Researcher: The target is a P-II family nitrogen regulator from Acidithiobacillaceae: MANAISWIRVTAIVRPQRMDQICDGLAELGVGGVTVSEVEGVGQQRGYSTLRSGAWYQSASHPKVQIETIVAADDADRVVALVTSNAATGEMGDGKIWLEPVLQVVSIREEDGS

The starting binder is an antibody Fv, numbered sequentially along each chain: VH: EVQLQQSGPVLVKPGASVKISCKASGYDFTKGFMHWVRQSNGKSLEWIGRIDPEDGQTSYKHNFKDKASLTVDKSSSTAYMELHSLTSEDSAVYYCARRLDDYWGQGTTLTVSS VL: QAVVTQESALTTSPGETVTLTCRSSTGAVADSGIANWVQEKPDHLFTGLIAGNTYRLPGVPARFSGSLIGDKAALTITGAQTEDEAIYFCALSINKQAVFGGGTKLTVL

Modelled complex:
Amino acid sequence: MANAISWIRVTAIVRPQRMDQICDGLAELGVGGVTVSEVEGVGQQRGYSTLRSGAWYQSASHPKVQIETIVAADDADRVVALVTSNAATGEMGDGKIWLEPVLQVVSIREEDGS
Amino acid sequence: EVQLQQSGPVLVKPGASVKISCKASGYDFTKGFMHWVRQSNGKSLEWIGRIDPEDGQTSYKHNFKDKASLTVDKSSSTAYMELHSLTSEDSAVYYCARRLDDYWGQGTTLTVSS
Amino acid sequence: QAVVTQESALTTSPGETVTLTCRSSTGAVADSGIANWVQEKPDHLFTGLIAGNTYRLPGVPARFSGSLIGDKAALTITGAQTEDEAIYFCALSINKQAVFGGGTKLTVL
């Protein structure tokens, strides 16, 4: 079987306030298409300590942005460095980034100019 | 290896226009923004603008918006900067640089003689 | 308009660790900008060192590192060598534009 990894999907969950600078940096690199989704995070930063009303559930999830891009394997370390340094604030809930191998990438169009 | 080869030195009269080329080789030309920077005989670097070779979108420093026009030709992997209404204050060495950091052209000396 | 400020000059000795800094007039670099570091040697030879705040470019010696420290971007040379005598520029990418600092002349004696 093919053991060489040519493509890596990079997925990051980050604070909404860091989305623009991260996306601008990814565009600068020219890593191809970037997909951005609005998501809600429920995790270690649950906002339970300040509210005792029925709002516990609302404070337990936080708006986050999911940023996803597929890059050549040689670019992956540079992308991770860019995202982590721009996503971090030093506070709990800065997010996570992970890498997944991609078997094949196929462009959906008649003529590929890339 | 990655190379950015700029056109040769230019001597022009005030009021003229000039077009400087930057031919890229050794990488996918659409991967990464192309920036233009000048260095005057005061040693300081001044960012002029950048272009995304994929779609031709540009961004300029405000004082260069009417001075410079950035274009690309994907088929020849060449970026261009046209400079308009030249004065002696525009005499400088002009550089193209991929992503502002990883590869710089050799520079194009522009002399505007009064 | 963002103004990017660097030390105008620093002096170090071979084997010493030196840190160059880069500050934005608009606020902490980490909150809005992306720092890049470029070395200029005689005859206008420009070589990229650090991209994306922290990424050391291929072929750049391991003694060079980039970081974000407090409100600033920093370039640290751990164990400076005489060949590191050069001018070092910081460029900050902010709001789809870029701004160069005035450059730091590093002298290694």
């Amino acid at each position: 079987m093919a053991n060489a990894i040519s493509w890596i999907r990079v997925t990051a969950i980050v604070r909404p306030q860091r989305m623009d600078q991260i996306c601008d940096g990814l565009a600068e690199l020219g890593v191809g298409g970037v997909t951005v989704s609005e998501v809600e995070g429920v995790g270690q930063q649950r906002g339970y300590s300040t509210l005792r009303s029925g709002a516990w559930y609302q404070s337990a999830s936080h708006p986050k942005v999911q940023i996803e891009t597929i890059v050549a394997a040689d670019d992956a370390d540079r992308v991770v460095a860019l995202v982590t340094s721009n996503a971090a604030t030093g506070e709990m809930g800065d997010g996570k980034i992970w890498l997944e191998p991609v078997l094949q990438v196929v462009s959906i169009r008649e003529e590929d100019g890339s | 290896e990655v190379q950015l080869q700029q056109s040769g030195p230019v001597l022009v009269k005030p009021g003229a226009s000039v077009k400087i080329s930057c031919k890229a080789s050794g990488y996918d030309f659409t991967k990464g923004f192309m920036h233009w920077v000048r260095q005057s005989n005061g040693k300081s670097l001044e960012w002029i603008g950048r272009i995304d070779p994929e779609d031709g979108q540009t961004s300029y420093k405000h004082n260069f918006k009417d001075k410079a026009s950035l274009t690309v030709d994907k088929s020849s992997s060449t970026a261009y900067m046209e400079l308009h209404s030249l004065t002696s204050e525009d005499s400088a060495v002009y550089y193209c640089a991929r992503r502002l950091d990883d590869y710089w052209g050799q520079g194009t000396t522009l002399t505007v003689s009064s | 308009q963002a103004v990017v400020t660097q030390e105008s000059a620093l002096t170090t000795s071979p084997g010493e660790t030196v840190t160059l800094t880069c500050r934005s007039s608009t606020g902490a670099v980490a909150d809005s900008g992306i720092a890049n570091w470029v070395q200029e040697k005689p005859d206008h030879l420009f070589t990229g060192l650090i991209a994306g705040n922290t990424y050391r470019l291929p072929g750049v010696p391991a003694r060079f590192s980039g970081s974000l420290i407090g409100d600033k971007a920093a370039l640290t040379i751990t164990g400076a060598q005489t060949e590191d005598e050069a001018i070092y520029f910081c460029a900050l990418s902010i709001n789809k534009q870029a701004v160069f600092g005035g450059g730091t002349k590093l002298t290694v004696l």

Where does it sit?

Modeller: Every structure and outcome here is computed, with nothing measured in an assay. The site is mostly helical, covering target R18 to V31 and A72 to N86. The heavy chain faces target A27 to L29, D75 and R78. The light chain meets target R18, Q21, D24 and the stretch from D77 to S85.

Researcher: The first round is light N95S, in CDR-L3, where the asparagine has no lasting hold on the target. What happens?

Modeller: The swap is expected to make little difference. Serine finds no partner either, so it probably just replaces one uninvolved polar group with another. The starting design remains the incumbent.

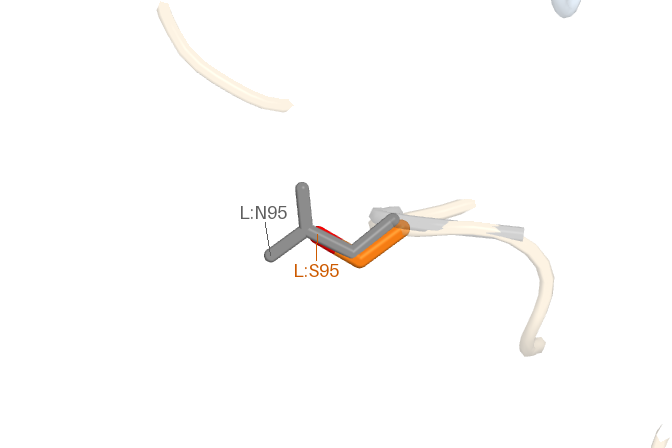
Light N95S, with the old side chain gray and the new one orange; target residues, blue in these close-ups, are too distant to appear. Throughout, dashed lines are the polar contacts of just the one model drawn; a bond that most other predictions lack is treated as absent in the text.

Researcher: Heavy G32, in CDR-H1, brushes target E28, L29 and G30. What about G32T?

Modeller: That is expected to hurt badly, and it is dropped. The variant has no reliable predicted placement, so its contacts cannot be read. A branched side chain may crowd the target or restrict a backbone shape that glycine allows.

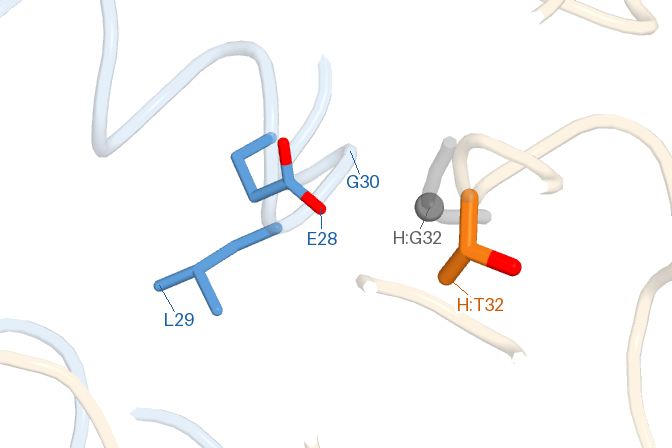
Heavy G32T laid onto the earlier pose, beside target E28, L29 and G30.

Researcher: Heavy R99, in CDR-H3, lies against target E28 and L29 and hydrogen-bonds to the L29 backbone, close to the like-charged target R78. How does R99Y fare?

Modeller: It is expected to hurt, so arginine stays. Tyrosine makes no stable contact. Heavy R50 gains a salt bridge to target D24, but heavy F33 loses its backbone hydrogen bond to target E28, and heavy D102 its bridge to target R78. Arginine's contacts seem to outweigh any repulsion.

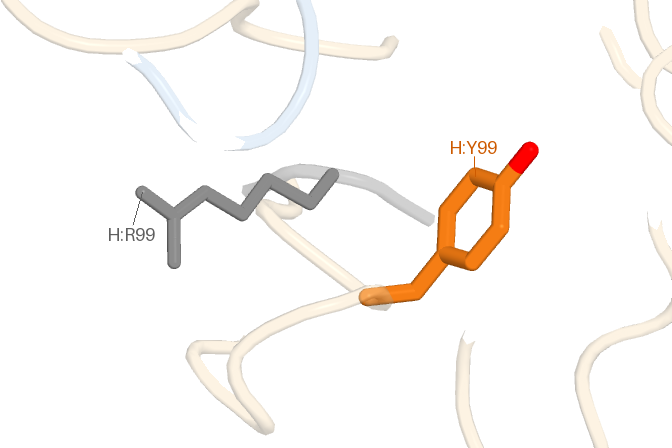
Heavy R99Y, with the old binder laid onto the new pose and no target residue near enough to draw.

Researcher: And heavy R99G, removing that side chain from target E28 and L29 altogether?

Modeller: Expect it to hurt severely; the incumbent stands. Glycine only grazes target E28. The heavy F33 backbone bond goes again, along with the bridge from light K96 to target D24. Both replacements suggest that arginine's reach and hydrogen bonding help seat the surrounding loops.

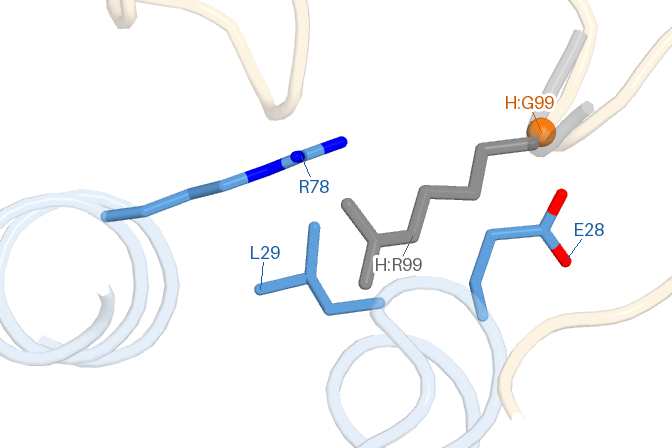
Heavy R99G with target E28, L29 and R78.

Researcher: Next comes heavy E54K/light N95S. Neither heavy E54, in CDR-H2, nor light N95 keeps up any contact with the target.

Modeller: The pair is expected to help and becomes the incumbent. Heavy K54 just reaches target G30 and V31, while light S95 stays clear. Since N95S alone was neutral, the lysine probably deserves the credit. The contact is faint, but a positive charge may suit the carbonyls of that target loop and its acidic surroundings better than glutamate.

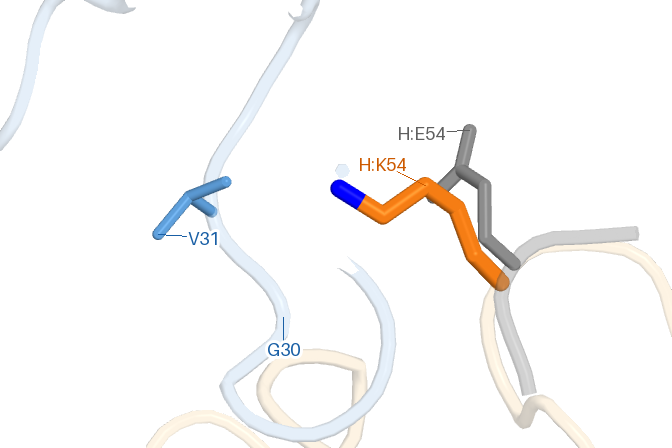
Heavy E54K with target G30 and V31.

Researcher: Heavy K31 forms a salt bridge with target D75, and heavy H35 rests against target E28 and hydrogen-bonds to it. What does K31Y/H35R do?

Modeller: It is expected to hurt a great deal and is discarded. Heavy Y31 nestles among target W7, V31, V71, A72 and D75, hydrogen-bonding to D75 and the A72 backbone, while heavy R35 bridges to target E28. Yet heavy F33 and R99 lose their bonds to the backbone of target E28 and L29. The larger residues apparently shift the binder, though neither can be blamed alone.

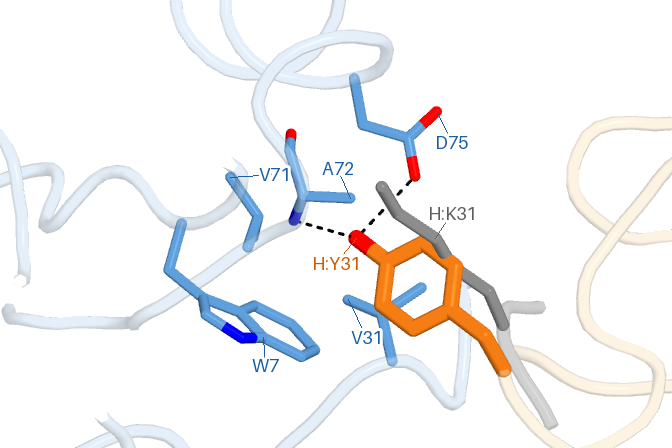
Heavy K31Y, with the old binder laid onto the new pose, beside target W7, V31, V71, A72 and D75.

Researcher: Consider heavy F33V/light T54S. The phenylalanine covers target A27 and E28, with that backbone bond to E28. The threonine, in CDR-L2, skims target A81 and S85.

Modeller: No real change is expected, and neither swap is kept. Heavy V33 gives up target A27 but retains both the packing and the backbone bond at E28. Light S54 still skims target S85, and light I34 slips off target L82. The aromatic ring therefore looks dispensable.

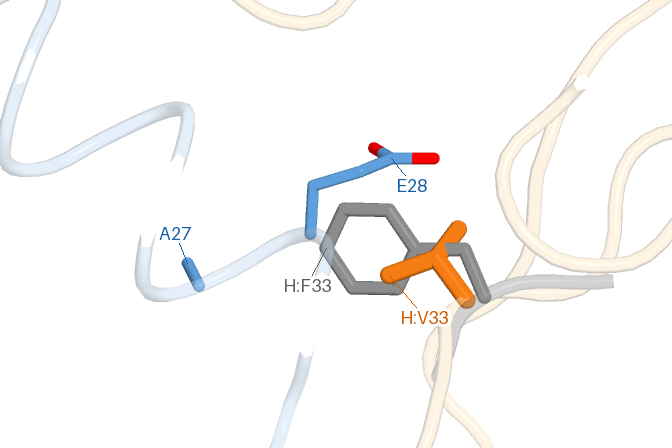
Heavy F33V with target A27 and E28.

Researcher: Back to heavy G32, lightly touching target E28 to G30. How about G32I?

Modeller: This is expected to hurt, so glycine remains. Isoleucine makes only glancing contact with target E28 and L29, while its neighbours suffer: heavy K31 loses target D75, and heavy F33 its backbone bond. Both branched residues seem to disturb this loop, although the contacts do not explain why the smaller threonine fared worse.

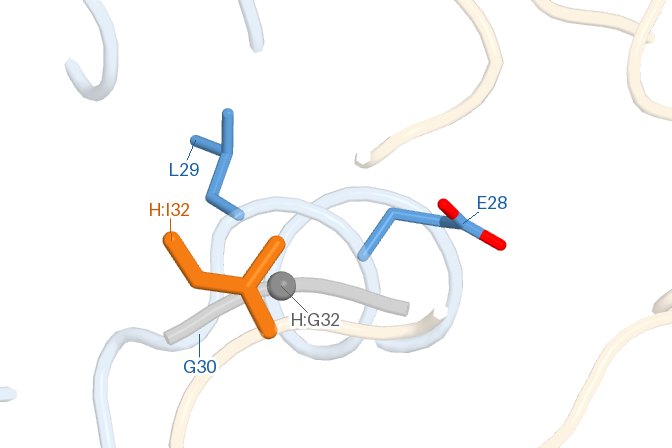
Heavy G32I with target E28, L29 and G30.

Researcher: Light N53, in CDR-L2, sits against target S85 and hydrogen-bonds to it. What follows from N53T?

Modeller: The swap is expected to hurt and is left behind. Threonine hardly reaches target S85, that hydrogen bond disappears, and light A30 loses its backbone bond to target Q21. Being polar is apparently insufficient; asparagine's amide probably has the reach and geometry for the serine.

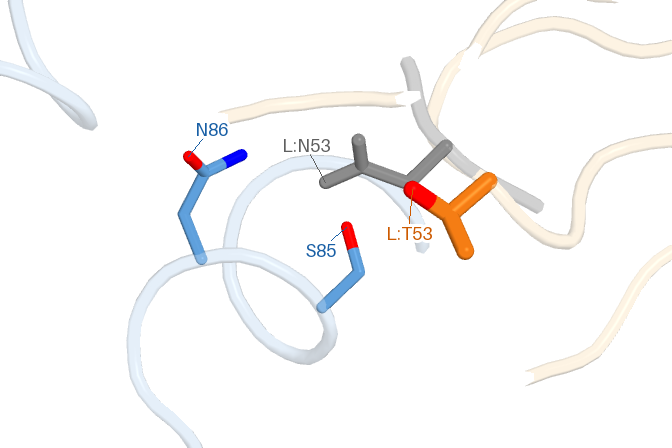
Light N53T with target S85 and N86.

Researcher: Heavy D102, in CDR-H3, makes a salt bridge with target R78. Suppose it becomes D102I?

Modeller: That is expected to hurt sharply, leaving the incumbent in place. Isoleucine merely brushes target R78 and cannot balance its charge. Heavy K31 also loses target D75, heavy F33 its backbone bond, and light A30 its bond to target R18. The aspartate may steady the whole arrangement.

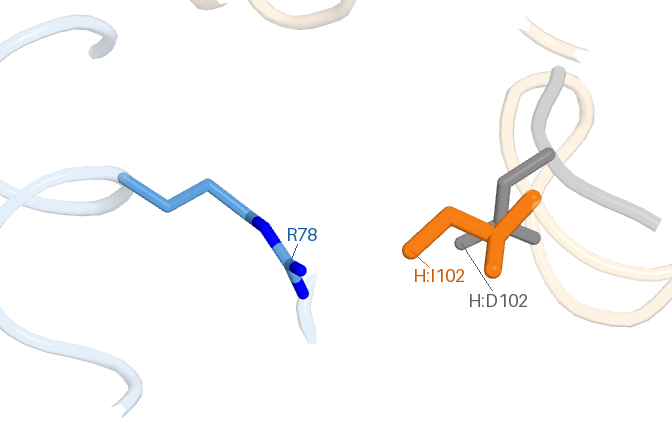
Heavy D102I with target R78.

Researcher: What about heavy R99W/D101Q? The arginine holds target E28 and L29, and the aspartate also bridges to target R78.

Modeller: Together they are expected to hurt, and both are set aside. Tryptophan just grazes target E28, and glutamine target L29 and R78. Heavy L100 settles against target E28 and L29, but the heavy K31 bridge and heavy F33 backbone bond vanish. Added packing seems a poor trade for these polar links, though the two swaps cannot be separated.

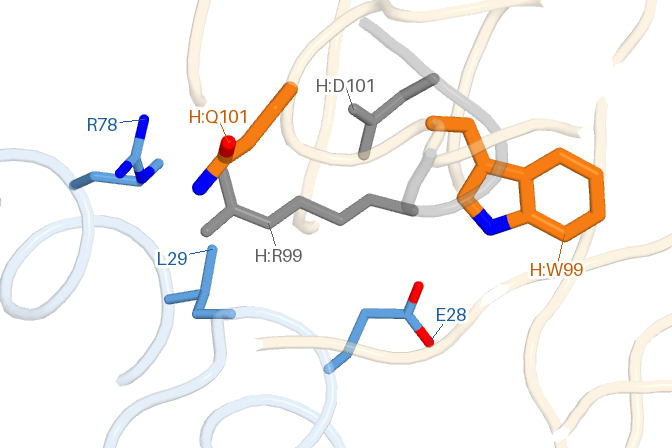
Heavy R99W/D101Q with target E28, L29 and R78.

Researcher: Now light G33H/L57W. The glycine, in CDR-L1, has faint contact with target Q21 and N86, as does the leucine, in CDR-L2, with target R78.

Modeller: They are expected to hurt substantially and are not adopted. Histidine remains marginal, while tryptophan now leans on target R78. Light I34 leaves target L82, and heavy F33 loses its backbone bond. Extra bulk may displace the binder, but which swap is responsible is unclear.

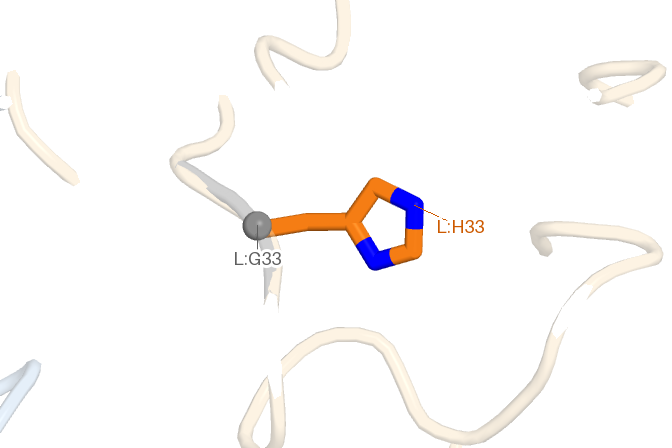
Light G33H, with no target residue close enough to be shown.

Researcher: Light N53 still has its hydrogen bond to target S85. How does N53R compare?

Modeller: It is expected to hurt, so asparagine is retained. Arginine abandons target S85 and ends up near the positive target R18, while light I34 loses target L82. As with threonine, the missing hydrogen bond is the likely cost, perhaps compounded here by repulsion.

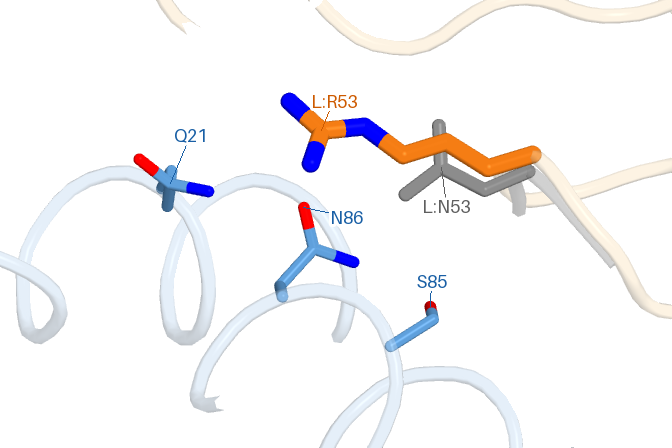
Light N53R with target Q21, S85 and N86.

Researcher: And heavy F33M, where phenylalanine lies over target A27 and E28 and bonds to E28 through its backbone?

Modeller: This is expected to help, giving a new incumbent. Methionine keeps the same contacts, so they do not explain the gain. Its flexible chain may fit more comfortably than a rigid ring while still reaching target A27, which valine missed.

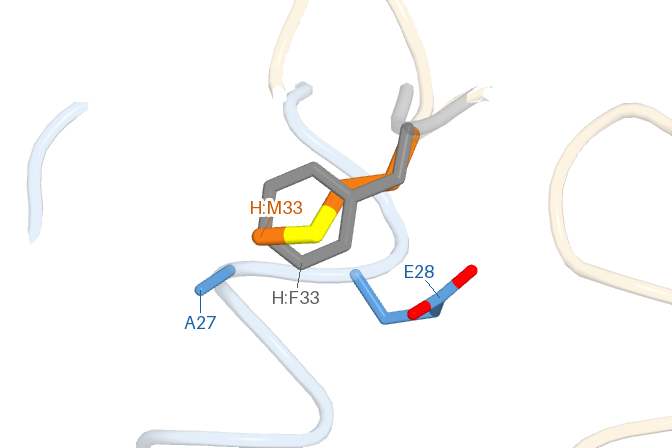
Heavy F33M with target A27 and E28.

Researcher: What of light N53T/T54S, replacing the hydrogen-bond partner of target S85 and the threonine that skims target A81 and S85?

Modeller: The combination is expected to hurt and is not carried forward. Light T53 has no persistent contact, and light S54 only brushes target S85. N53T also hurt by itself, so the lost amide is again the likely cause.

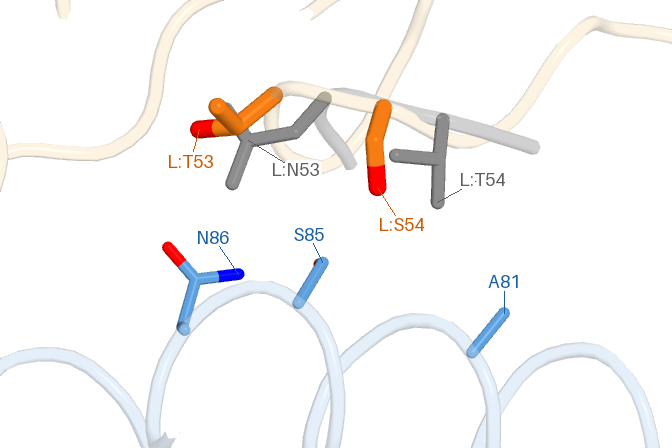
Light N53T/T54S with target A81, S85 and N86.

Researcher: Which design comes out best overall?

Modeller: Heavy F33M/heavy E54K/light N95S, which is predicted to improve on the start: VH: EVQLQQSGPVLVKPGASVKISCKASGYDFTKGMMHWVRQSNGKSLEWIGRIDPKDGQTSYKHNFKDKASLTVDKSSSTAYMELHSLTSEDSAVYYCARRLDDYWGQGTTLTVSS VL: QAVVTQESALTTSPGETVTLTCRSSTGAVADSGIANWVQEKPDHLFTGLIAGNTYRLPGVPARFSGSLIGDKAALTITGAQTEDEAIYFCALSISKQAVFGGGTKLTVL

Its interface is modelled with confidence. There, heavy K54 hydrogen-bonds to the backbone of target G30, heavy G32 does so to that of target L29, and heavy R50 forms a salt bridge with target E28.

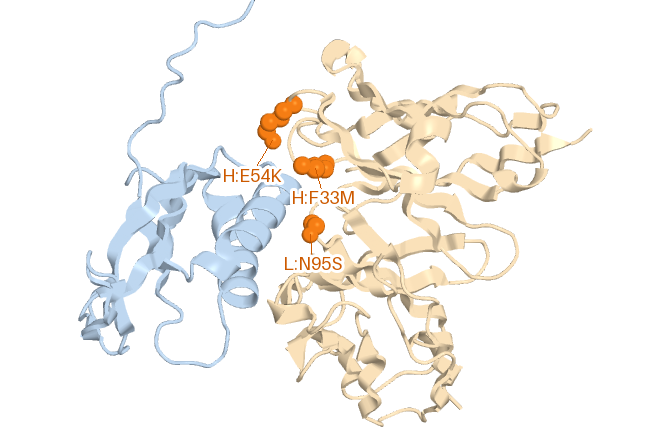
The final complex, target pale blue and binder pale orange, with side chains that differ from the start as orange spheres.

Researcher: So what does this target want from a binder?

Modeller: The predictions favor a close fit along target A27 to G30: glycine at heavy 32, flexible methionine at heavy 33 with its backbone bond to target E28, arginine at heavy 99 and lysine at heavy 54. They favor aspartate at heavy 102 for target R78 and asparagine at light 53 for target S85. Heavy K31, H35 and D101 also look worth keeping, though they were changed only in pairs. Light A30, D31, I34, G52, Y55 and K96 complete the modelled interface but went untested.

The predictions argue against branched residues at heavy 32, removing an acid from target R78, and putting arginine at light 53 near target R18. Bulky additions also look risky when their new contacts come at the expense of backbone hydrogen bonds to target E28 and L29.